A tryptophan sits in a helix of this target, flanked by two arginines. Just beyond it, a proline-containing loop leads into a strand with two glutamines. This is the site a nanobody is modelled against, on a methyltransferase type 11 domain-containing protein from Candidatus Falkowbacteria.

The target sequence: MVNKIIDWVVQRPVILDFVRRILENNHQGEKEVISQELPERQSQIVLDLGCGTGVFSPWFGPGYVGIDISQPYINYARWRYPSKQFQVMDAGKIQFPAQSFDAIWVNGVLHHLNDTAVSLVVAEMKRLLKPGGKAVVMEDIPAQQIISRFVRSLDAGEHIRTPQGYRNLLAEQFLVQKEYPLRTGVCDYQVFILA

The starting nanobody: QVQLVESGGGLVQAGGSLRLSCAASGRAFSKYNAGWFRQAPGKEREFVAVVNSSGDRPDYAHSVKGRFTISRDNAKNTVYLQMNSLKPEDTAVYYCAVRNPEAPILGWDYWGQGTQVTVSS

Predicted complex (target, then binder):
Amino acid sequence: MVNKIIDWVVQRPVILDFVRRILENNHQGEKEVISQELPERQSQIVLDLGCGTGVFSPWFGPGYVGIDISQPYINYARWRYPSKQFQVMDAGKIQFPAQSFDAIWVNGVLHHLNDTAVSLVVAEMKRLLKPGGKAVVMEDIPAQQIISRFVRSLDAGEHIRTPQGYRNLLAEQFLVQKEYPLRTGVCDYQVFILA
Amino acid sequence: QVQLVESGGGLVQAGGSLRLSCAASGRAFSKYNAGWFRQAPGKEREFVAVVNSSGDRPDYAHSVKGRFTISRDNAKNTVYLQMNSLKPEDTAVYYCAVRNPEAPILGWDYWGQGTQVTVSS
């Protein structure tokens, strides 16, 4: 009985990861953003803030650290990607020293958080980033197509914002150096480059 | 505290095989992921292989996949690297390392002193 429960829990992240890969075009859009905006990532200490199943960890170097509040997702990520570091952490209270990271990658996190929680996360991002460091934020924006709205409902995001809505919160701590829209498979995103 | 001692290095002809061992001292070796790294002269240390704490999920650098096999024996507090089809470019000092996957620190926790592997052409 315990083994079947453990097996079921392990398989849930696998099933979700598989479905998201199909609906997100194997995450090619996200991979392209990472390659374009974080070209030195292989030699950098990079925080994947809200890493989920750790799907982007193979795109980064040995200095990658993934954090997520979900113990089941971190258990899966540790099992799936044993060469990378993953930790269970609340993004509003991160257990690393100030200025620990050369870069921060945030994908699909803020649209789950109310404004107060986002402000805490953004303050933690600023604290953790080294001087001259870069943060890349990629978040859902309102869907224009019915299929995109269905896929987003599977993600259970309650706080999807316009680009301006995200920008206002990010600008509390960061200069928004660049932003642009991006479509990945059936989902619409806004990308923000922060300094 | 964990101390790591590598053994099994040496000189081998290209195409040959070696098996490296890493003996761990200290309690709770079974909670650590274990891995192998290597450093050729004048080069940066590079990842070779890793295996999770239970031993069922290995992963490898692309350059060694299909030729090297990592394994561990938690009863003996030992991790192994079976190196087959060795090439001159595999010449390096090989280091064992362990990492507590639950510890919120950057990098790997403990390192061995290394064992030399030399592959002659």
């Amino acid at each position: 009985m315990v083994n079947k429960i453990i097996d079921w829990v392990v398989q849930r992240p696998v099933i979700l990861d598989f479905v998201r890969r199909i609906l997100e075009n194997n995450h090619q859009g996200e991979k392209e953003v990472i390659s374009q905006e974080l070209p030195e990532r292989q030699s950098q200490i990079v925080l994947d803030l809200g890493c989920g199943t750790g799907v982007f960890s193979p795109w980064f170097g040995p200095g990658y650290v993934g954090i997520d509040i979900s113990q089941p997702y971190i258990n899966y990520a540790r099992w799936r990607y044993p060469s990378k570091q993953f930790q269970v952490m609340d993004a509003g209270k991160i257990q690393f020293p100030a200025q620990s990271f050369d870069a921060i990658w945030v994908n699909g996190v803020l649209h789950h958080l109310n404004d107060t929680a986002v402000s805490l996360v953004v303050a933690e991002m600023k604290r953790l980033l080294k001087p001259g460091g870069k943060a890349v934020v990629m978040e859902d924006i309102p869907a224009q197509q019915i299929i995109s709205r269905f896929v987003r409902s599977l993600d259970a995001g309650e706080h999807i914002r316009t680009p301006q809505g995200y920008r206002n919160l990010l600008a509390e701590q960061f200069l928004v150096q660049k932003e642009y829209p991006l479509r990945t498979g059936v989902c619409d995103y806004q990308v923000f480059i922060l300094a | 505290q964990v101390q790591l001692v590598e053994s099994g290095g040496g000189l081998v002809q290209a195409g040959g095989s070696l098996r490296l061992s890493c003996a761990a001292s200290g309690r709770a070796f079974s909670k650590y992921n274990a891995g192998w790294f290597r450093q050729a002269p004048g080069k940066e240390r590079e990842f070779v292989a890793v295996v999770n704490s239970s031993g069922d999920r290995p992963d490898y650098a692309h350059s060694v996949k299909g030729r090297f096999t990592i394994s561990r024996d938690n009863a003996k507090n030992t991790v192994y690297l079976q190196m087959n089809s060795l090439k001159p470019e595999d010449t390096a000092v090989y280091y064992c390392a362990v990492r507590n996957p639950e510890a919120p620190i950057l990098g790997w926790d403990y390192w061995g002193q290394g064992t030399q592997v030399t592959v002659s052409s």

Residues are numbered sequentially along each chain, not by an antibody scheme. Every structure and every effect on binding here is a computer prediction, not a measurement. Each variant carries one edit to the parent sequence, meaning the best design so far.

How does Arg57Lys alter the interaction with the target? The predicted interaction is diminished. In the binder's CDR2, Arg57 rests against the target's Trp79, whereas lysine only grazes Trp79 and Pro82. The binder's Asp59 and Pro104 lose their packing too. Arginine's flat guanidinium group may suit an aromatic ring better than lysine's compact amine does.

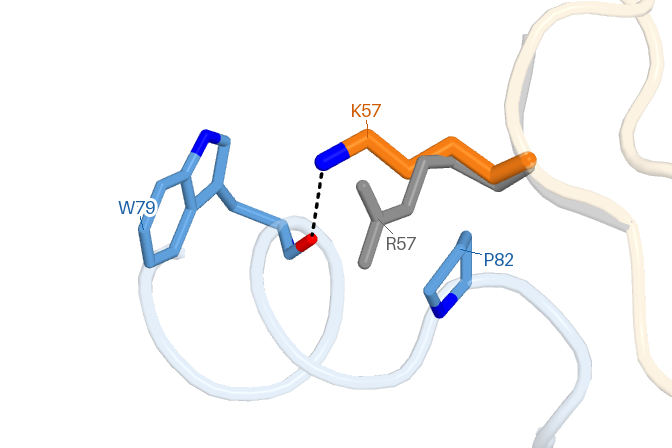
Arg57Lys beside the target's Trp79 and Pro82, with the old binder laid onto the new pose, the old side chain gray, the new one orange and target residues blue. Here and below, any dashes link polar atoms that lie close in one sampled model; the discussion ignores those that don't recur across predictions.

What is the expected effect of Glu102Trp? It is expected to diminish binding sharply. Glu102, in CDR3, lies against the target's Arg78, and with tryptophan there the complex cannot be modelled with confidence. Replacing an acid beside a positive charge with a bulky ring could cost both charge complementarity and fit.

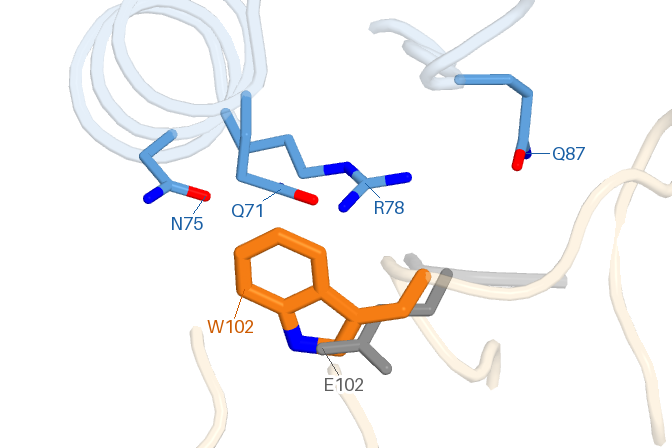
Glu102Trp with the target's Gln71, Asn75, Arg78 and Gln87.

How would a binder carrying Ile105Pro fare? Likely worse than the parent sequence, by prediction. This CDR3 position makes a backbone hydrogen bond to the target's Gln85, and the proline variant finds no reliable placement. Proline lacks an amide hydrogen and restricts the backbone, either of which could upset pairing with a strand.

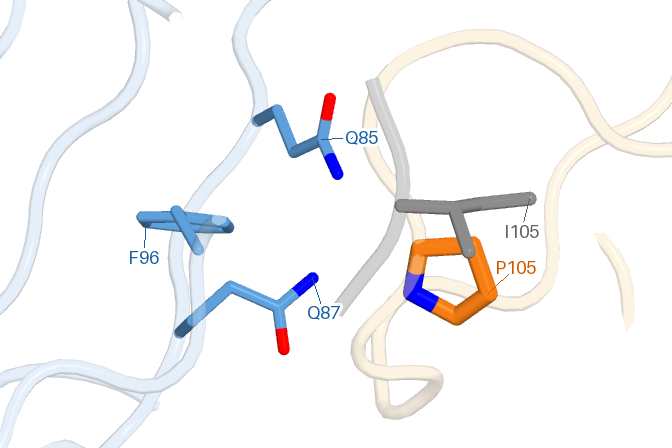
Ile105Pro with the target's Gln85, Gln87 and Phe96.

What does Gly107Leu do to the interaction? It is predicted to weaken it greatly. Gly107 in CDR3 only brushes the target's Gln85, and the leucine variant yields no trustworthy complex. So faint a contact cannot explain the drop, but the loop may need glycine's small size or backbone freedom.

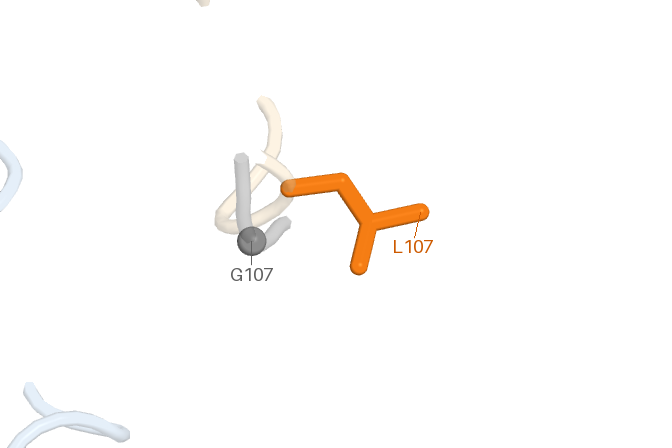
Gly107Leu, with no target residue close enough to be drawn.

What should we expect from Asn33Ile, in CDR1? Essentially no effect on predicted binding. Both side chains just skim the target's Pro82, so the added hydrophobic surface seems to go unused. The binder's Glu102 and Pro104 lose their packing without an evident penalty, and Asn33 stays.

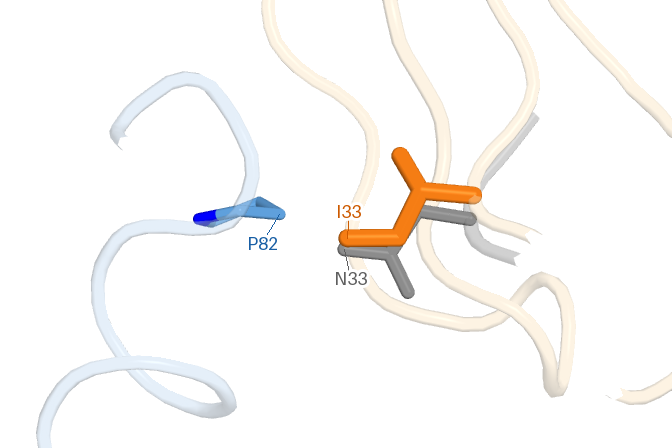
Asn33Ile beside the target's Pro82.

How does Ile105Arg compare with the parent sequence? It is predicted to do better, and the edit is carried forward. The backbone hydrogen bond to the target's Gln85 survives, and the gains appear elsewhere: the binder's Arg57 now lies against the target's Pro82, and its Arg99 hydrogen-bonds to the backbone of the target's Ser83. Arg105 adds no steady contact of its own, so its benefit may be indirect.

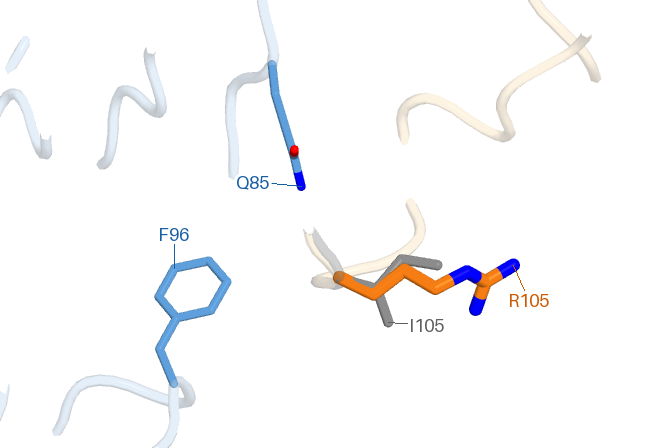
Ile105Arg with the target's Gln85 and Phe96.

With Arg105 in place, how does Val50Asn change the interaction? The modelled interaction is much diminished. Val50 in CDR2 sits against the target's Pro82 and Ser83, while the asparagine variant has no dependable pose. A polar amide is probably a poor partner for proline's nonpolar ring, since it would give up water for little in return.

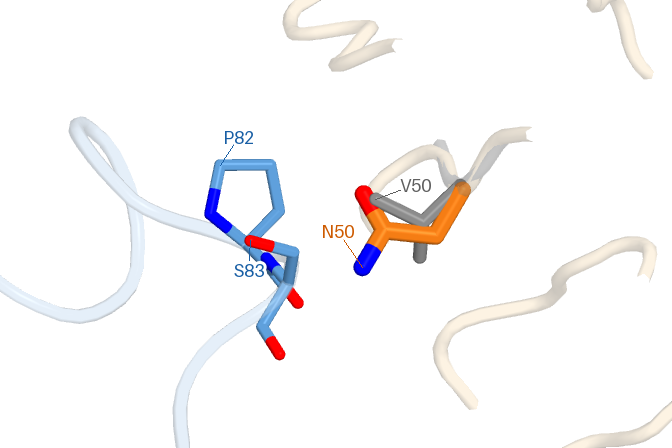
Val50Asn laid onto the earlier design's pose, with the target's Pro82 and Ser83.

What effect is Arg105Asn expected to have? It is expected to reduce binding. The backbone bond to the target's Gln85 remains, but both contacts that arrived with Arg105 disappear, as does the backbone bond from the binder's Pro101 to the target's Gln87. A new contact between the binder's Leu106 and the target's Val65 apparently does not compensate.

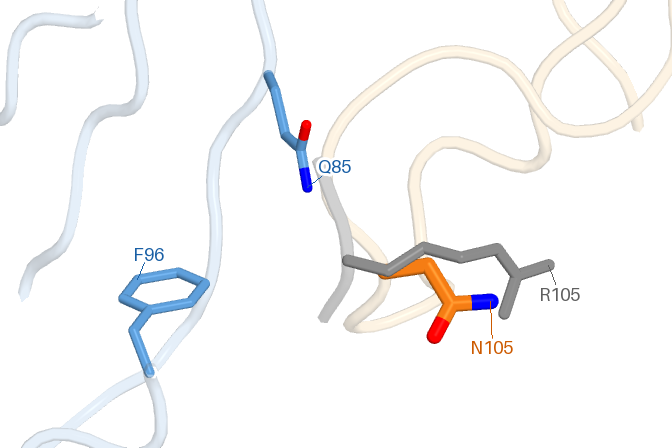
Arg105Asn with the target's Gln85 and Phe96.

Were the binder to carry Val50Leu, how would it do? The prediction puts it below the parent sequence. Leucine still meets the target's Pro82 and Ser83, and the binder's Asp59 gains packing on Ser83, but Arg99 loses its hydrogen bond to that serine's backbone. Taken with the asparagine result, this suggests that position 50 needs to be compact as well as nonpolar.

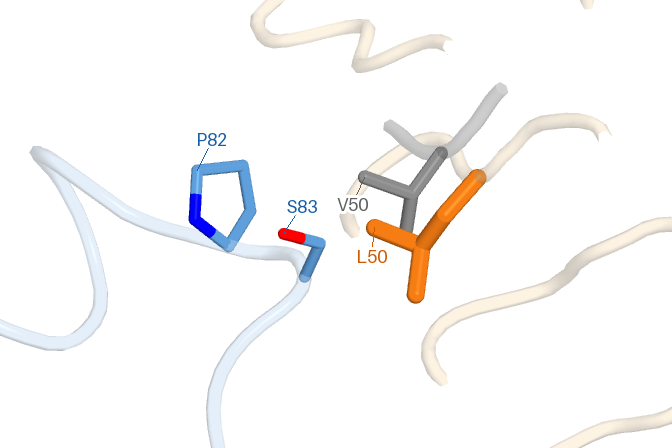
Val50Leu against the target's Pro82 and Ser83.

How does Arg99Ala affect the interaction? The predicted interaction is far weaker. From CDR3, Arg99 packs against the target's Gln85 and bonds to the backbone of its Ser83. Alanine's methyl group is presumably too short for the packing and cannot make the bond, and the variant cannot be placed confidently. This edit alone cannot tell us which loss matters.

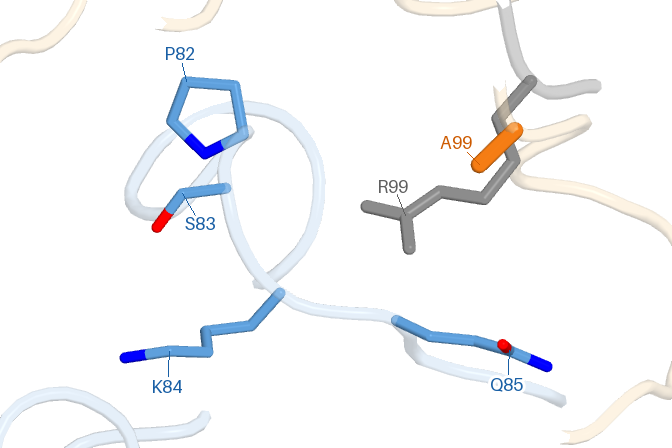
Arg99Ala with the target's Pro82, Ser83, Lys84 and Gln85.

What is the likely effect of Asp59Ser? Binding is expected to fall. Asp59 in CDR2 touches the target's Pro82 and, in this parent, hydrogen-bonds to its Ser83. Serine keeps only the proline contact. The binder's Arg57 also leaves Pro82 and Arg99 loses its bond to Ser83, so aspartate may help organize this patch.

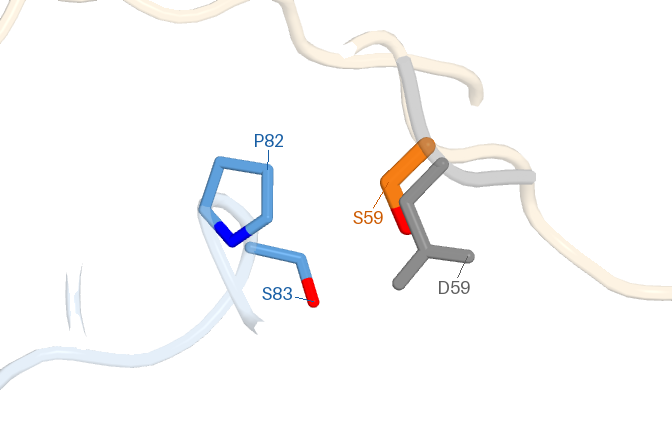
Asp59Ser with the target's Pro82 and Ser83.

How would Asp56Val fare against the parent sequence? Likely worse, according to the prediction. Asp56 in CDR2 only grazes the target's Trp79, and valine makes no lasting contact. The binder's Pro104 slips off the target's Gln87, although Arg99 gains bonds to the backbone of the target's Pro82 and Lys84, and Leu106 reaches its Val65. These mixed changes don't explain the decline.

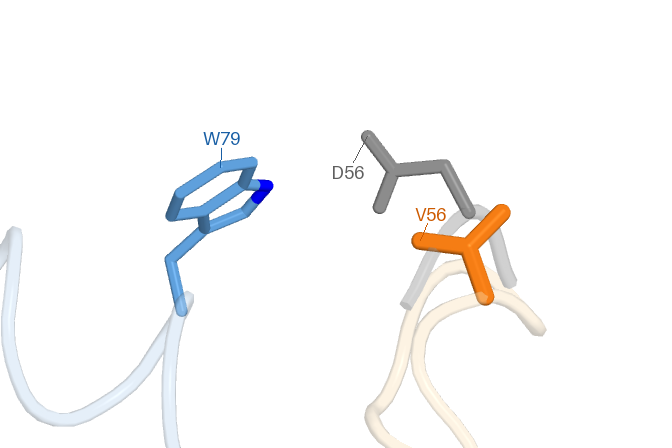
Asp56Val near the target's Trp79.

How does Ala103Thr alter the interaction? It leaves the predicted interaction about the same. Either residue at this CDR3 position makes a backbone hydrogen bond to the target's Gln87, which probably explains the tolerance. The binder's Arg57 loses touch with the target's Pro82 at no clear cost, and the edit is not kept.

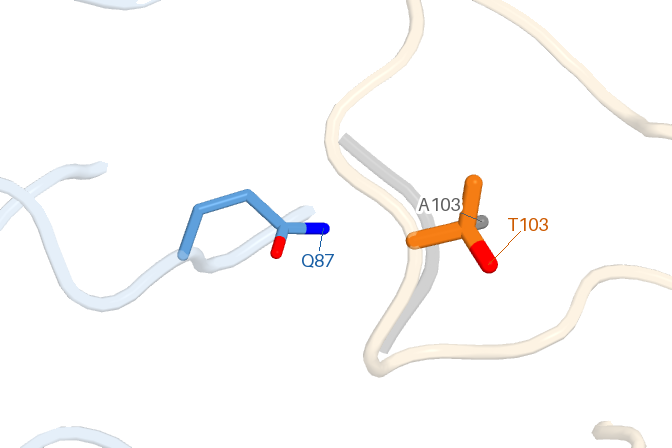
Ala103Thr beside the target's Gln87.

What is the expected effect of Pro104Ile? It is expected to enhance binding, and it joins Arg105 in the parent sequence. Pro104 in CDR3 rests only on the target's Gln87. Isoleucine keeps that contact and extends to the target's Met89, Gln95 and Phe96. Its branched hydrocarbon seems to cover a partly nonpolar surface that proline's tight ring cannot reach.

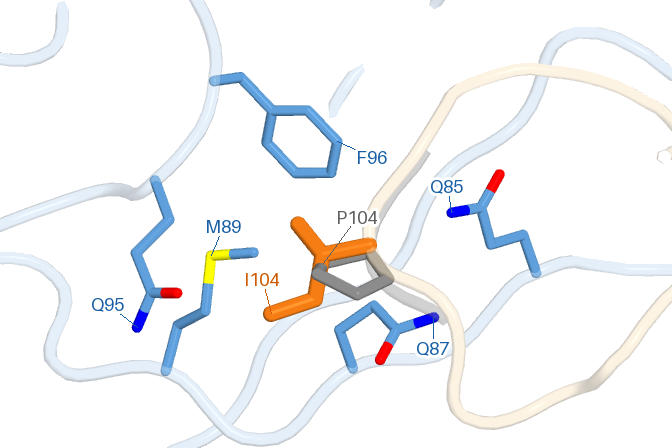
Pro104Ile with the target's Gln85, Gln87, Met89, Gln95 and Phe96.

How would this new parent fare with Arg99Leu? It is predicted to be on a par, so Arg99 stays. In this background arginine's steady contact is its packing against the target's Gln85, which leucine preserves. The binder's Arg57 and Gly107 gain hydrogen bonds, and Pro101 packs against the target's Arg78, without net benefit. Set beside alanine, tested in the earlier parent, leucine suggests that bulk matters more here than charge.

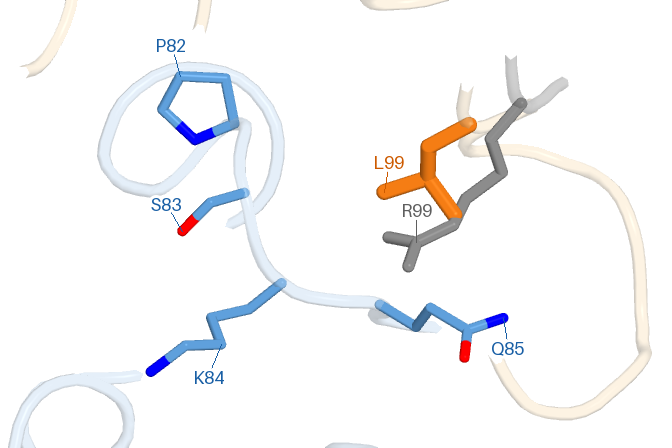
Arg99Leu with the target's Pro82, Ser83, Lys84 and Gln85.

What does Arg105Asn do to the interaction now that Ile104 is present? The predicted interaction is again diminished. The backbone bond to the target's Gln85 holds and no other contact changes, so the contacts offer no explanation. The neighboring losses seen earlier are therefore unlikely to be the whole reason arginine is favored.

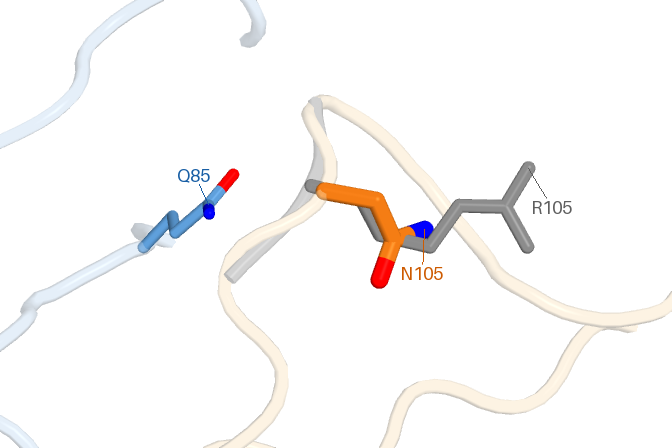
Arg105Asn beside the target's Gln85.

What can we expect of Asn52Leu, in CDR2? No appreciable change in predicted binding. Leucine turns glancing contacts with the target's Trp79 and Pro82 into real packing, and the binder's Arg57 and Gly107 gain hydrogen bonds. However, the binder's Asn33 loses its bond to the backbone of Pro82, and Ile104 leaves the target's Gln87. Gains and losses may cancel, and Asn52 stays.

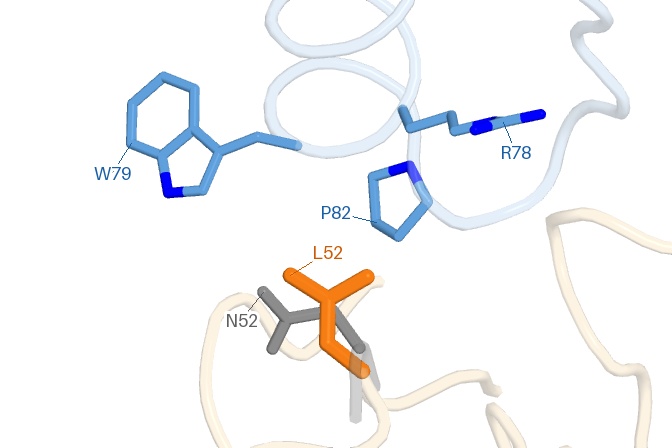
Asn52Leu with the target's Arg78, Trp79 and Pro82.

How would Asp59Ser fare in the parent carrying Ile104? It is predicted to do worse here too. Both residues touch the target's Pro82, and the binder's Arg99 even gains a bond to the backbone of the target's Lys84. Aspartate has no steady bond to Ser83 in this parent, so that bond cannot explain both results. Its negative charge may matter, though the contacts don't show how.

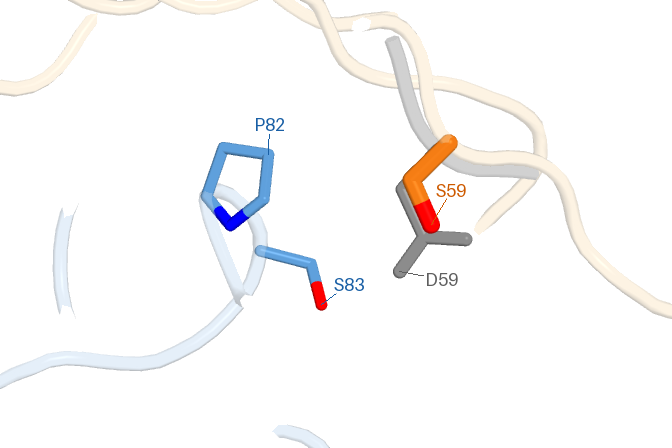
Asp59Ser with the target's Pro82 and Ser83.

The best design overall carries Pro104Ile and Ile105Arg. It is predicted to bind far better than the starting nanobody, although its modelled interface is only moderately confident.

Its sequence: QVQLVESGGGLVQAGGSLRLSCAASGRAFSKYNAGWFRQAPGKEREFVAVVNSSGDRPDYAHSVKGRFTISRDNAKNTVYLQMNSLKPEDTAVYYCAVRNPEAIRLGWDYWGQGTQVTVSS

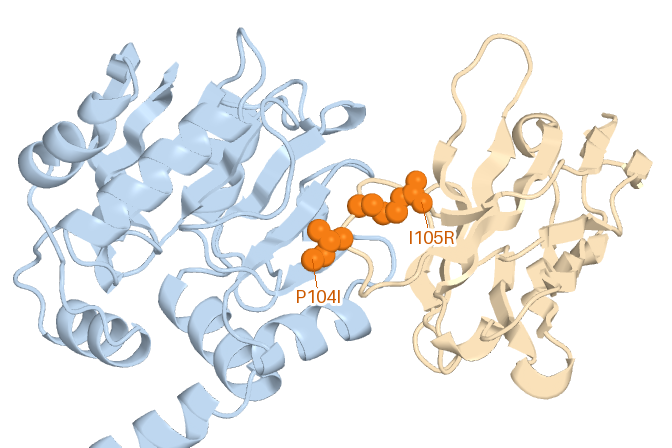
The final complex, with the target pale blue, the binder pale orange and the side chains that differ from the start as orange spheres.

So what does this target want? The predictions favor a CDR3 that lies along its strand, with backbone hydrogen bonds from binder positions 101, 103 and 105 to the target's Arg78, Gln85 and Gln87. Nonpolar side chains build on that frame: the binder's Ile104 reaches the target's Met89, Gln95 and Phe96, and its Leu106 meets the target's Ile45, Phe96 and Phe101. Binder position 105 does best with arginine, position 99 appears to need arginine's or leucine's bulk against Gln85, and position 103 accepts alanine or threonine.

Around the target's Trp79, Pro82 and Ser83, the predictions favor the binder's compact, nonpolar Val50, alongside framework Phe47, with aspartates at 56 and 59. Arginine is preferred to lysine at binder position 57, despite lying near the like-charged Arg80 of the target. Adding hydrophobic side chains at binder positions 33 or 52 brings no predicted gain.

The changes to avoid most in the binder are tryptophan at 102, leucine in place of Gly107, a polar amide at 50 and trimming 99 to alanine. Proline or asparagine at 105, leucine at 50, valine at 56 and serine at 59 are also predicted to weaken binding.